Q: The binder, an antibody Fv, covers a mostly helical surface and neighbouring strands of a type II toxin-antitoxin VapC family toxin from Pseudomonadota.

Target: MEYLLDTNIVGYLLQGVASNKLKNKLMMVNPDSVFISQITHAEIVYGLEKGGNIPKHIDRVNSFLETLSILDWDDQCAHAYGKVRNELRLQGVTVQSMDLMIGAHALGHHLILVSNDHIFDHFKQFGLVLENWQI

Starting Fv: VH: EVQLVESGGGLVQPGGSLRLSCAASGFTSTYSGTNWVRQAPGKGLEWVGQIYSYGSYITTHYAESVKGRFTISRDDSKNSLYLQMNSLKTEDTAVYYCAREQNRGRLRLVYWGQGTTVTVSS VL: DIVMTQTPLSLSVTPGQPASISCKSSQSVLHEFGRILLNWVLQKPGQSPQRLIYEVSYRDSGVPDRFSGSGSGTDFTLKISRVEAEDVGVYYCMQKREGTTFGQGTKLEIK

The predicted pose of the binder on its target:
Amino acid sequence: MEYLLDTNIVGYLLQGVASNKLKNKLMMVNPDSVFISQITHAEIVYGLEKGGNIPKHIDRVNSFLETLSILDWDDQCAHAYGKVRNELRLQGVTVQSMDLMIGAHALGHHLILVSNDHIFDHFKQFGLVLENWQI
Amino acid sequence: EVQLVESGGGLVQPGGSLRLSCAASGFTSTYSGTNWVRQAPGKGLEWVGQIYSYGSYITTHYAESVKGRFTISRDDSKNSLYLQMNSLKTEDTAVYYCAREQNRGRLRLVYWGQGTTVTVSS
Amino acid sequence: DIVMTQTPLSLSVTPGQPASISCKSSQSVLHEFGRILLNWVLQKPGQSPQRLIYEVSYRDSGVPDRFSGSGSGTDFTLKISRVEAEDVGVYYCMQKREGTTFGQGTKLEIK
Repeated sequence: MEYLLDTNIVGYLLQGVASNKLKNKLMMVNPDSVFISQITHAEIVYGLEKGGNIPKHIDRVNSFLETLSILDWDDQCAHAYGKVRNELRLQGVTVQSMDLMIGAHALGHHLILVSNDHIFDHFKQFGLVLENWQI
Repeated sequence: EVQLVESGGGLVQPGGSLRLSCAASGFTSTYSGTNWVRQAPGKGLEWVGQIYSYGSYITTHYAESVKGRFTISRDDSKNSLYLQMNSLKTEDTAVYYCAREQNRGRLRLVYWGQGTTVTVSS
Repeated sequence: DIVMTQTPLSLSVTPGQPASISCKSSQSVLHEFGRILLNWVLQKPGQSPQRLIYEVSYRDSGVPDRFSGSGSGTDFTLKISRVEAEDVGVYYCMQKREGTTFGQGTKLEIK
């Protein structure tokens, strides 16, 4: 089983507000099976820039990134994205671009998406497996 | 292929200085953590310090035994990391290794160099 | 600093027999991100160190399944189910939760 952590889940970890359920799940799963998208990595870099690149924050991010691997957003993600975006448009479902890219990453690479965001319920029709480790 | 090669070891008198190099090939990540680990003759492994690189930003950390005397730096133009050792003491005599974890895609790999020997003796 | 204490410091084992090495930390090695940052490193004679097991129980690539790690809290164990001649060397536990510290090492020899 391989897992993709969405940006909100990463935010809870980095801000020190991750639930006991989230921390226990991370402890129980194979560390080689836990990933983030380069899209989520971009949000982490933005957070560092926004915070002024304070060494304490950089150290915390590096400590976190040592515990998992970053997956590139590649051709498989692009094909999943195009299909999902068009189908949701036809259904009248509005999804922010960032969420579309994350959901497409999970679909394209056949990953279980770890998220507490209900927007991803719309992705289940395309085969997305969704798990909420925060609650 | 990632390879780490230490160099710059040698004989130096107490109070002297020496700069070790860790030359890397095959770097593919925009972030990395590299550690210096030493082993005195007949002794166990001792962590010396580390450098995290995150784009143009770096942070460094040191063991208490070397803090203020040793400095880790990098030169991206040469794909190299350095351990500048000042105010050397006889207890700094050791084989010095650099070691790096690299998490790329679905791989979590650790690389160690072959070591370079520093002897601090009158 | 987190002090890592290994027992025994030396083992002499008949080939084919099991071996067990204990590692105790002076405080928790559970990282705030839900990871137990306890590794085992092997240094064979005349070689550089190499990671054997990471995060308590996960074997590195190429490590035989006769090696197993376990533990929780501050108490950790490396077991070799059947020691082979190639297993000789010095085994170190290490923590990465707060800086990095190594245990004293356990020298494994063949009887």

How do they meet?

A: The heavy-chain loops lie along the helices and strand edge, with the light chain beside them. All structures and binding effects here are computed, not measured. H: and L: mark the binder's heavy and light chains, unprefixed residues belong to the target, and each chain is numbered sequentially. Each round mutates the incumbent, the best design so far, and is compared with it.

Q: What does H:Y31F/H:Y52R/L:H31N do?

A: Predicted binding is about unchanged, so the start remains the incumbent. H:R52 forms a salt bridge with E66, but H:F31 loses the tyrosine's contact with L65 and I70, and L:N31 drops a hydrogen bond to S63. These effects may cancel.

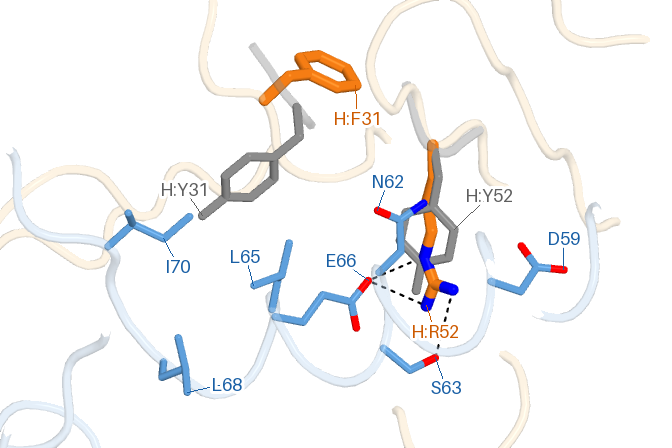
H:Y52R and H:Y31F near N62, E66 and I70, with old side chains gray, new ones orange and target residues blue. Throughout, dashed lines are the polar contacts of just the one model drawn; the text goes by what most predictions agree on, which may be fewer bonds.

Q: And H:Y31I/H:R108Y?

A: The pair is predicted to weaken binding. H:I31 also leaves L65 and I70. H:R108 lies against D32 and T67 and hydrogen-bonds to the E66 backbone, whereas tyrosine only grazes E66.

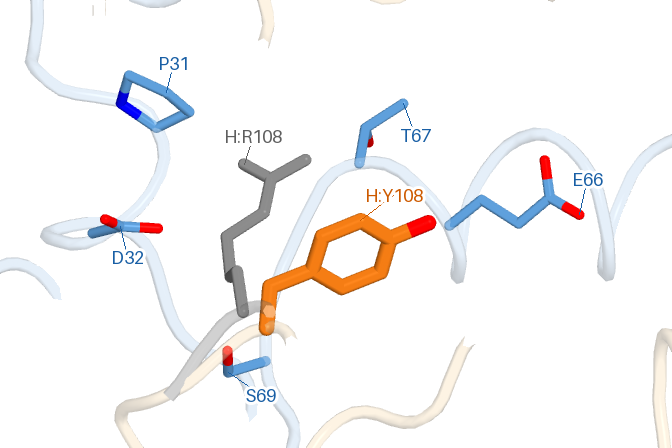
H:R108Y beside D32, E66 and T67.

Q: What about H:N103Y/L:F33R/L:Y54L?

A: The modelled interface deteriorates sharply. No reliable bound structure emerges, so the new contacts are unknown. Placing a charge where L:F33 meets hydrophobic L13, L14 and F64 may be costly, but the other mutations also remove side chains that hydrogen-bond to the E66 backbone and D32.

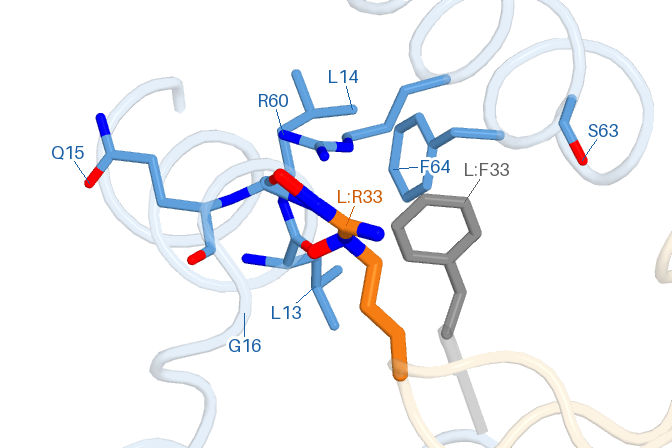
L:F33R near L13, L14, R60 and F64.

Q: How does H:Y52N/L:F33Y fare?

A: The modelled interface is about as good as before, and the incumbent stays. H:N52 trades a hydrogen bond to E66 for one to D59. L:Y33 keeps an aromatic ring against L13 and F64 and bonds to the S63 backbone.

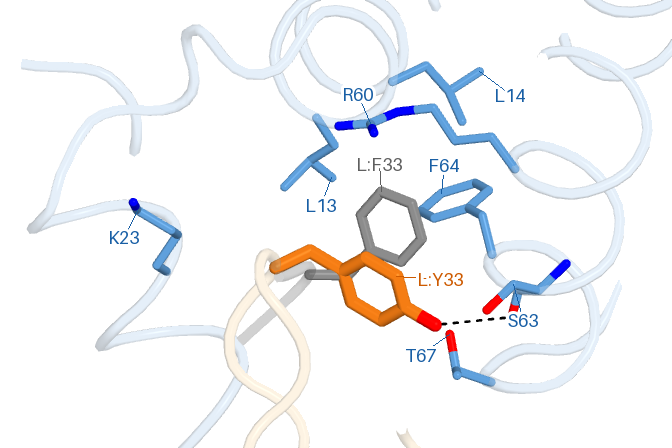
L:F33Y among L13, S63, F64 and T67.

Q: What happens with H:Y52R/L:Y58N?

A: This is predicted to diminish binding. H:R52 pairs with acidic D59 and E66, but the smaller L:N58 keeps P31 while losing N30, and H:N103 loses its bond to the E66 backbone. The salt bridges apparently fail to compensate.

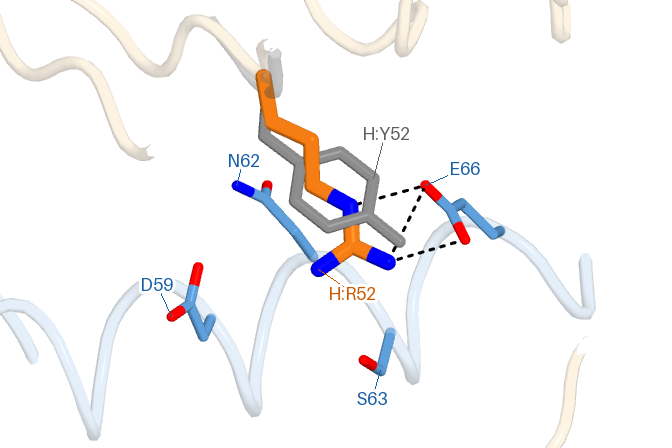
H:Y52R near D59, N62 and E66.

Q: And H:Y52N/H:R106V/L:K96R?

A: Binding is predicted to weaken. H:V106 still touches F35 but cannot replace arginine's salt bridge to E2, while H:N52 exchanges N62 and E66 for D59. These losses may outweigh the new bridge from L:R96 to E66.

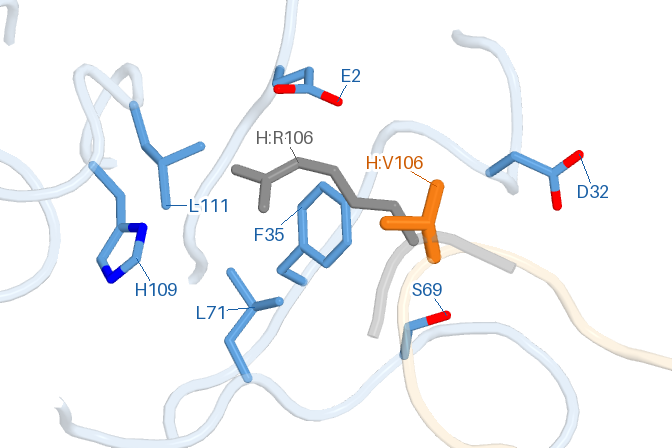
H:R106V beside E2 and F35.

Q: What comes of H:Y54L/H:G105E/L:R35Y?

A: The modelled interface deteriorates. H:L54 loses tyrosine's hydrogen bond to H41 and its contacts with V45, L48 and V61. H:E105 adds a backbone bond to I70 but brings negative charge near D72, and L:Y35 gives up a bond to the T67 backbone. Any of these could contribute.

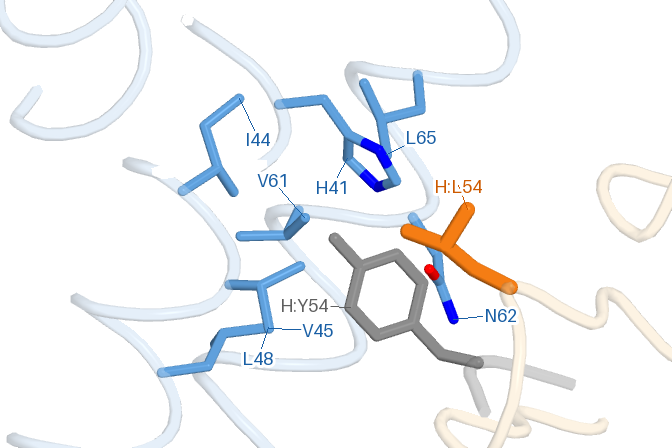
H:Y54L among H41, V45, L48 and L65.

Q: How about H:E101Y/L:G34Q/L:R35E?

A: It is predicted to weaken binding greatly. Without a dependable model of the complex, contacts cannot explain why. In the incumbent, L:G34 and L:R35 bond to the backbones of M27 and T67, an arrangement the mutations might disrupt.

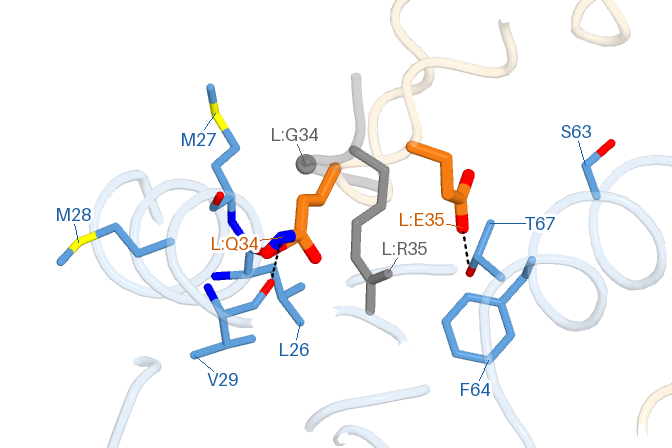
L:R35E and L:G34Q near M27 and T67.

Q: What does H:R108Y/L:Y54F give?

A: Predicted binding diminishes. H:Y108 rests against E66 without arginine's backbone bond, and L:F54 lacks the hydroxyl that bonds to D32. H:N103 and H:G105 lose hydrogen bonds too, suggesting a loosened CDR-H3 loop.

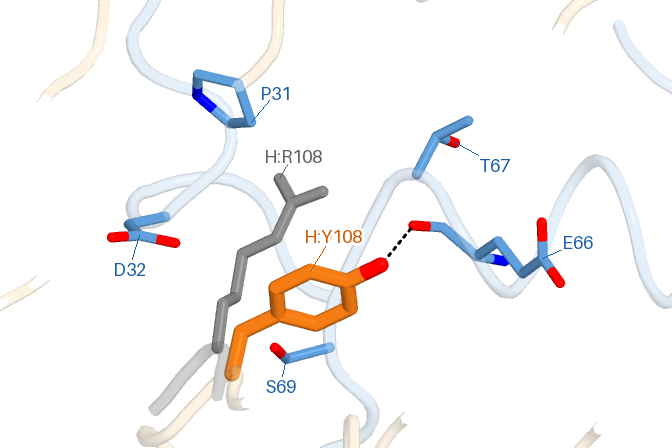
H:R108Y with D32, E66 and S69.

Q: And H:Y52F/H:Y54L/H:R106Y?

A: Predicted binding holds roughly steady, leaving the incumbent in place. Hydrogen bonds to E66 and H41 disappear, as does the E2 salt bridge. H:Y106 may compensate by reaching L71 and hydrogen-bonding to H109.

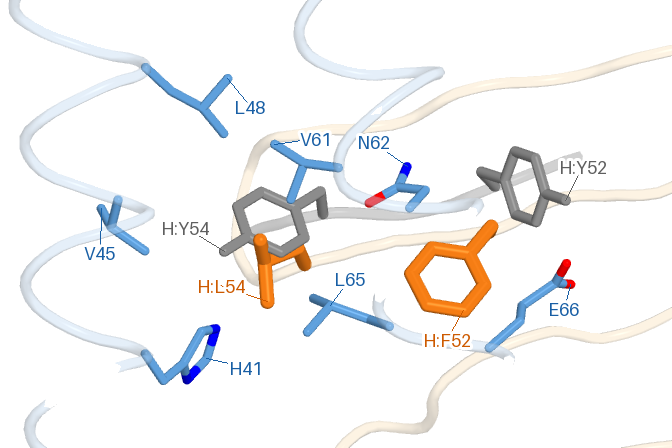
H:Y54L and H:Y52F near H41, L65 and E66.

Q: What about H:Y54L/H:Y57R/H:G105N?

A: This is predicted to boost binding greatly and becomes the incumbent. H:N105 keeps glycine's bond to S69 and adds bonds to I70 and D72. A neutral amide can donate hydrogen bonds to that aspartate, which would tend to repel the earlier glutamate. H:L54 now nestles among L48, I58, V61, N62 and L65. H:R57 stays against N53 and I58, without tyrosine's hydrogen bond, and H:S56 gains a backbone bond to E49. No mutation earns sole credit.

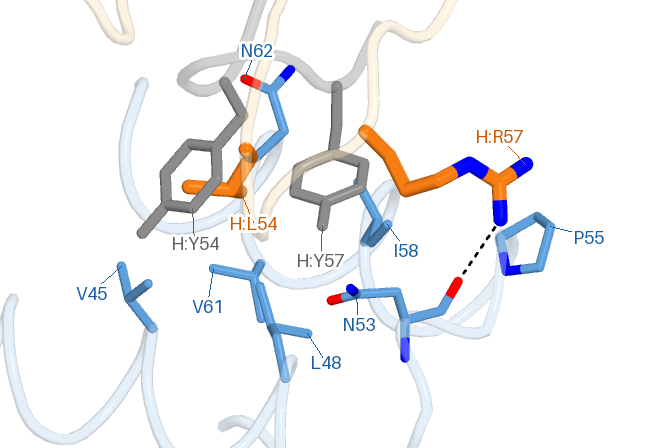
H:Y54L and H:Y57R beside L48, N53, I58 and V61.

Q: How does H:E101L/H:R108F fare on that design?

A: The modelled interface improves, and both mutations carry forward. Leucine replaces a negative charge near E66 with nonpolar contact, plausibly relieving repulsion. H:F108 surrenders arginine's backbone bonds but covers P31 and D32 as well as T67 and L68, while H:N103 shifts its bonds from E66 to L65, L68 and S69. The losses with H:R108Y involve different partners and another background, so aromaticity alone is no explanation.

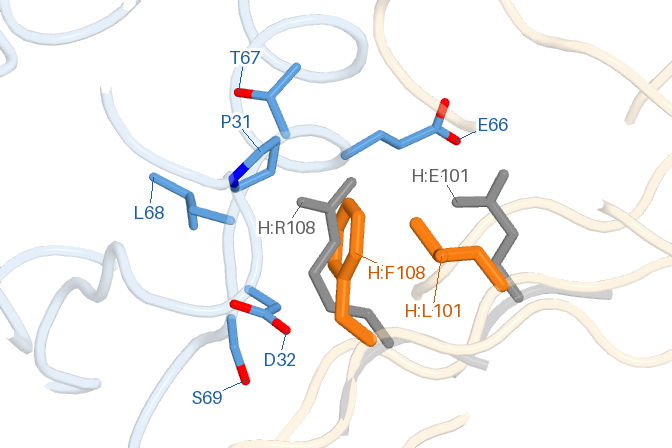
H:R108F and H:E101L near P31, E66, T67 and L68.

Q: And H:S56Y/L:G34Q/L:R35F?

A: Together they are predicted to diminish binding severely. H:Y56 loses serine's hydrogen bonds to E49 and N53. L:F35 retains only T67, abandoning P31 and arginine's bonds to the L26 and V29 backbones. Closer contact between L:Q34 and K23 seems insufficient to compensate.

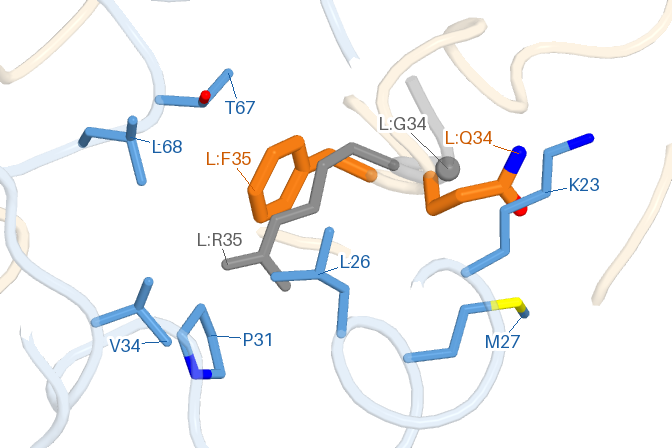
L:R35F and L:G34Q near K23, L26, P31 and T67.

Q: What happens with H:R57H/H:N105T/L:L37F?

A: The modelled interface deteriorates. H:T105 merely brushes I70, losing asparagine's network with S69, I70 and D72, and H:H57 lets go of N53. That probably outweighs the contact L:F37 gains with S63 and T67.

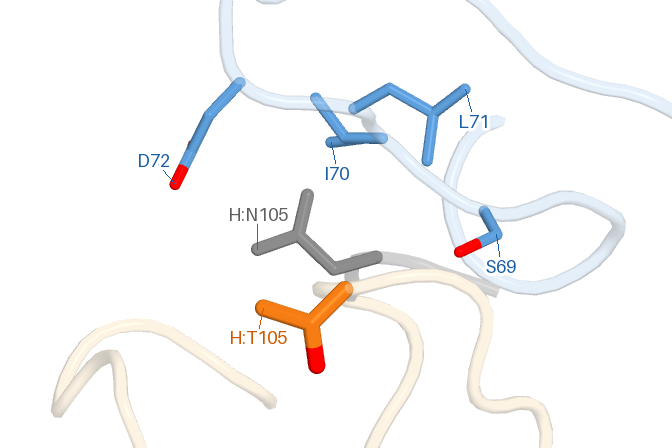
H:N105T beside S69, I70 and D72.

Q: What does H:L54N/L:L30M/L:Y54F do?

A: It is predicted to weaken binding. Polar H:N54 bonds to H41 but leaves the hydrophobic patch of L48, I58 and V61. L:F54 loses a hydrogen bond to N30, although L:M30 sits more fully against M27.

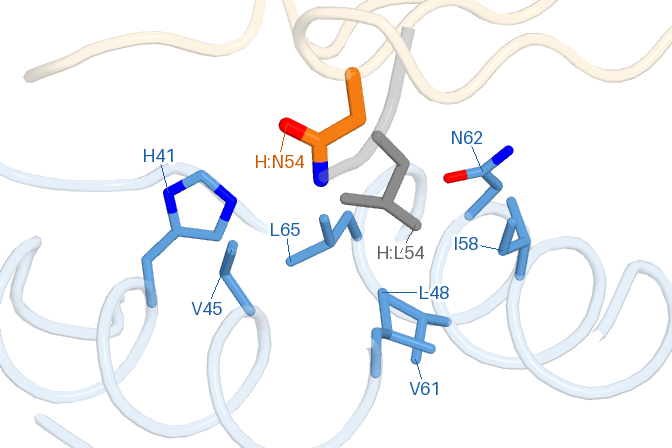
H:L54N among H41, L48, I58 and V61.

Q: And H:R57S/L:H31Y/L:I36Y?

A: Predicted binding diminishes. Short H:S57 scarcely reaches N53 and I58, L:Y31 contacts S63 instead of R60, and L:Y36 loses a faint contact with M27. Neighbouring L:F33 and L:R35 shed contacts too, suggesting that the larger rings disturb CDR-L1.

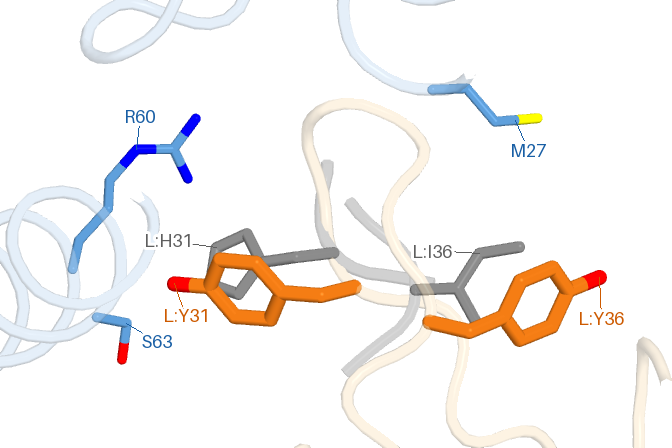
L:H31Y and L:I36Y near M27, R60 and S63.

Q: Which design is best overall?

A: The one carrying H:Y54L/H:Y57R/H:E101L/H:G105N/H:R108F, a combination predicted to strengthen binding greatly over the start, with a confidently modelled interface.

Its sequence: VH: EVQLVESGGGLVQPGGSLRLSCAASGFTSTYSGTNWVRQAPGKGLEWVGQIYSLGSRITTHYAESVKGRFTISRDDSKNSLYLQMNSLKTEDTAVYYCARLQNRNRLFLVYWGQGTTVTVSS VL: DIVMTQTPLSLSVTPGQPASISCKSSQSVLHEFGRILLNWVLQKPGQSPQRLIYEVSYRDSGVPDRFSGSGSGTDFTLKISRVEAEDVGVYYCMQKREGTTFGQGTKLEIK

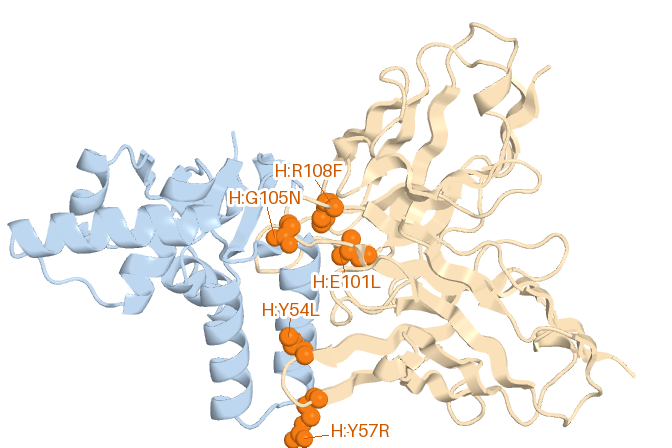
The whole final complex, with the target pale blue, the binder pale orange and side chains that differ from the start as orange spheres.

Q: What does this target want from a binder?

A: Because the mutations come in groups, each preference is an inference. The predictions favor a CDR-H3 that hydrogen-bonds along L68 to D72 through the amides and backbones of H:N103 and H:N105. Around them, H:R106 pairs with E2, while nonpolar H:L101 and H:F108 cover E66 to L68.

In CDR-H2 they favor hydrophobic contact from H:L54 against L48, I58 and V61, though leucine's fit depends on the accompanying mutations. Small, polar H:S56 suits E49, and long H:R57 reaches N53 and I58. In the light chain, they favor an aromatic ring such as L:F33 against L13 and F64, L:R35 bonding to the target backbone, and the hydroxyl of L:Y54.

They disfavor combinations that place acids near E66 or D72, enlarge L:G34 or H:S56, or replace L:R35 or L:Y54. An added salt bridge does not guarantee better predicted binding.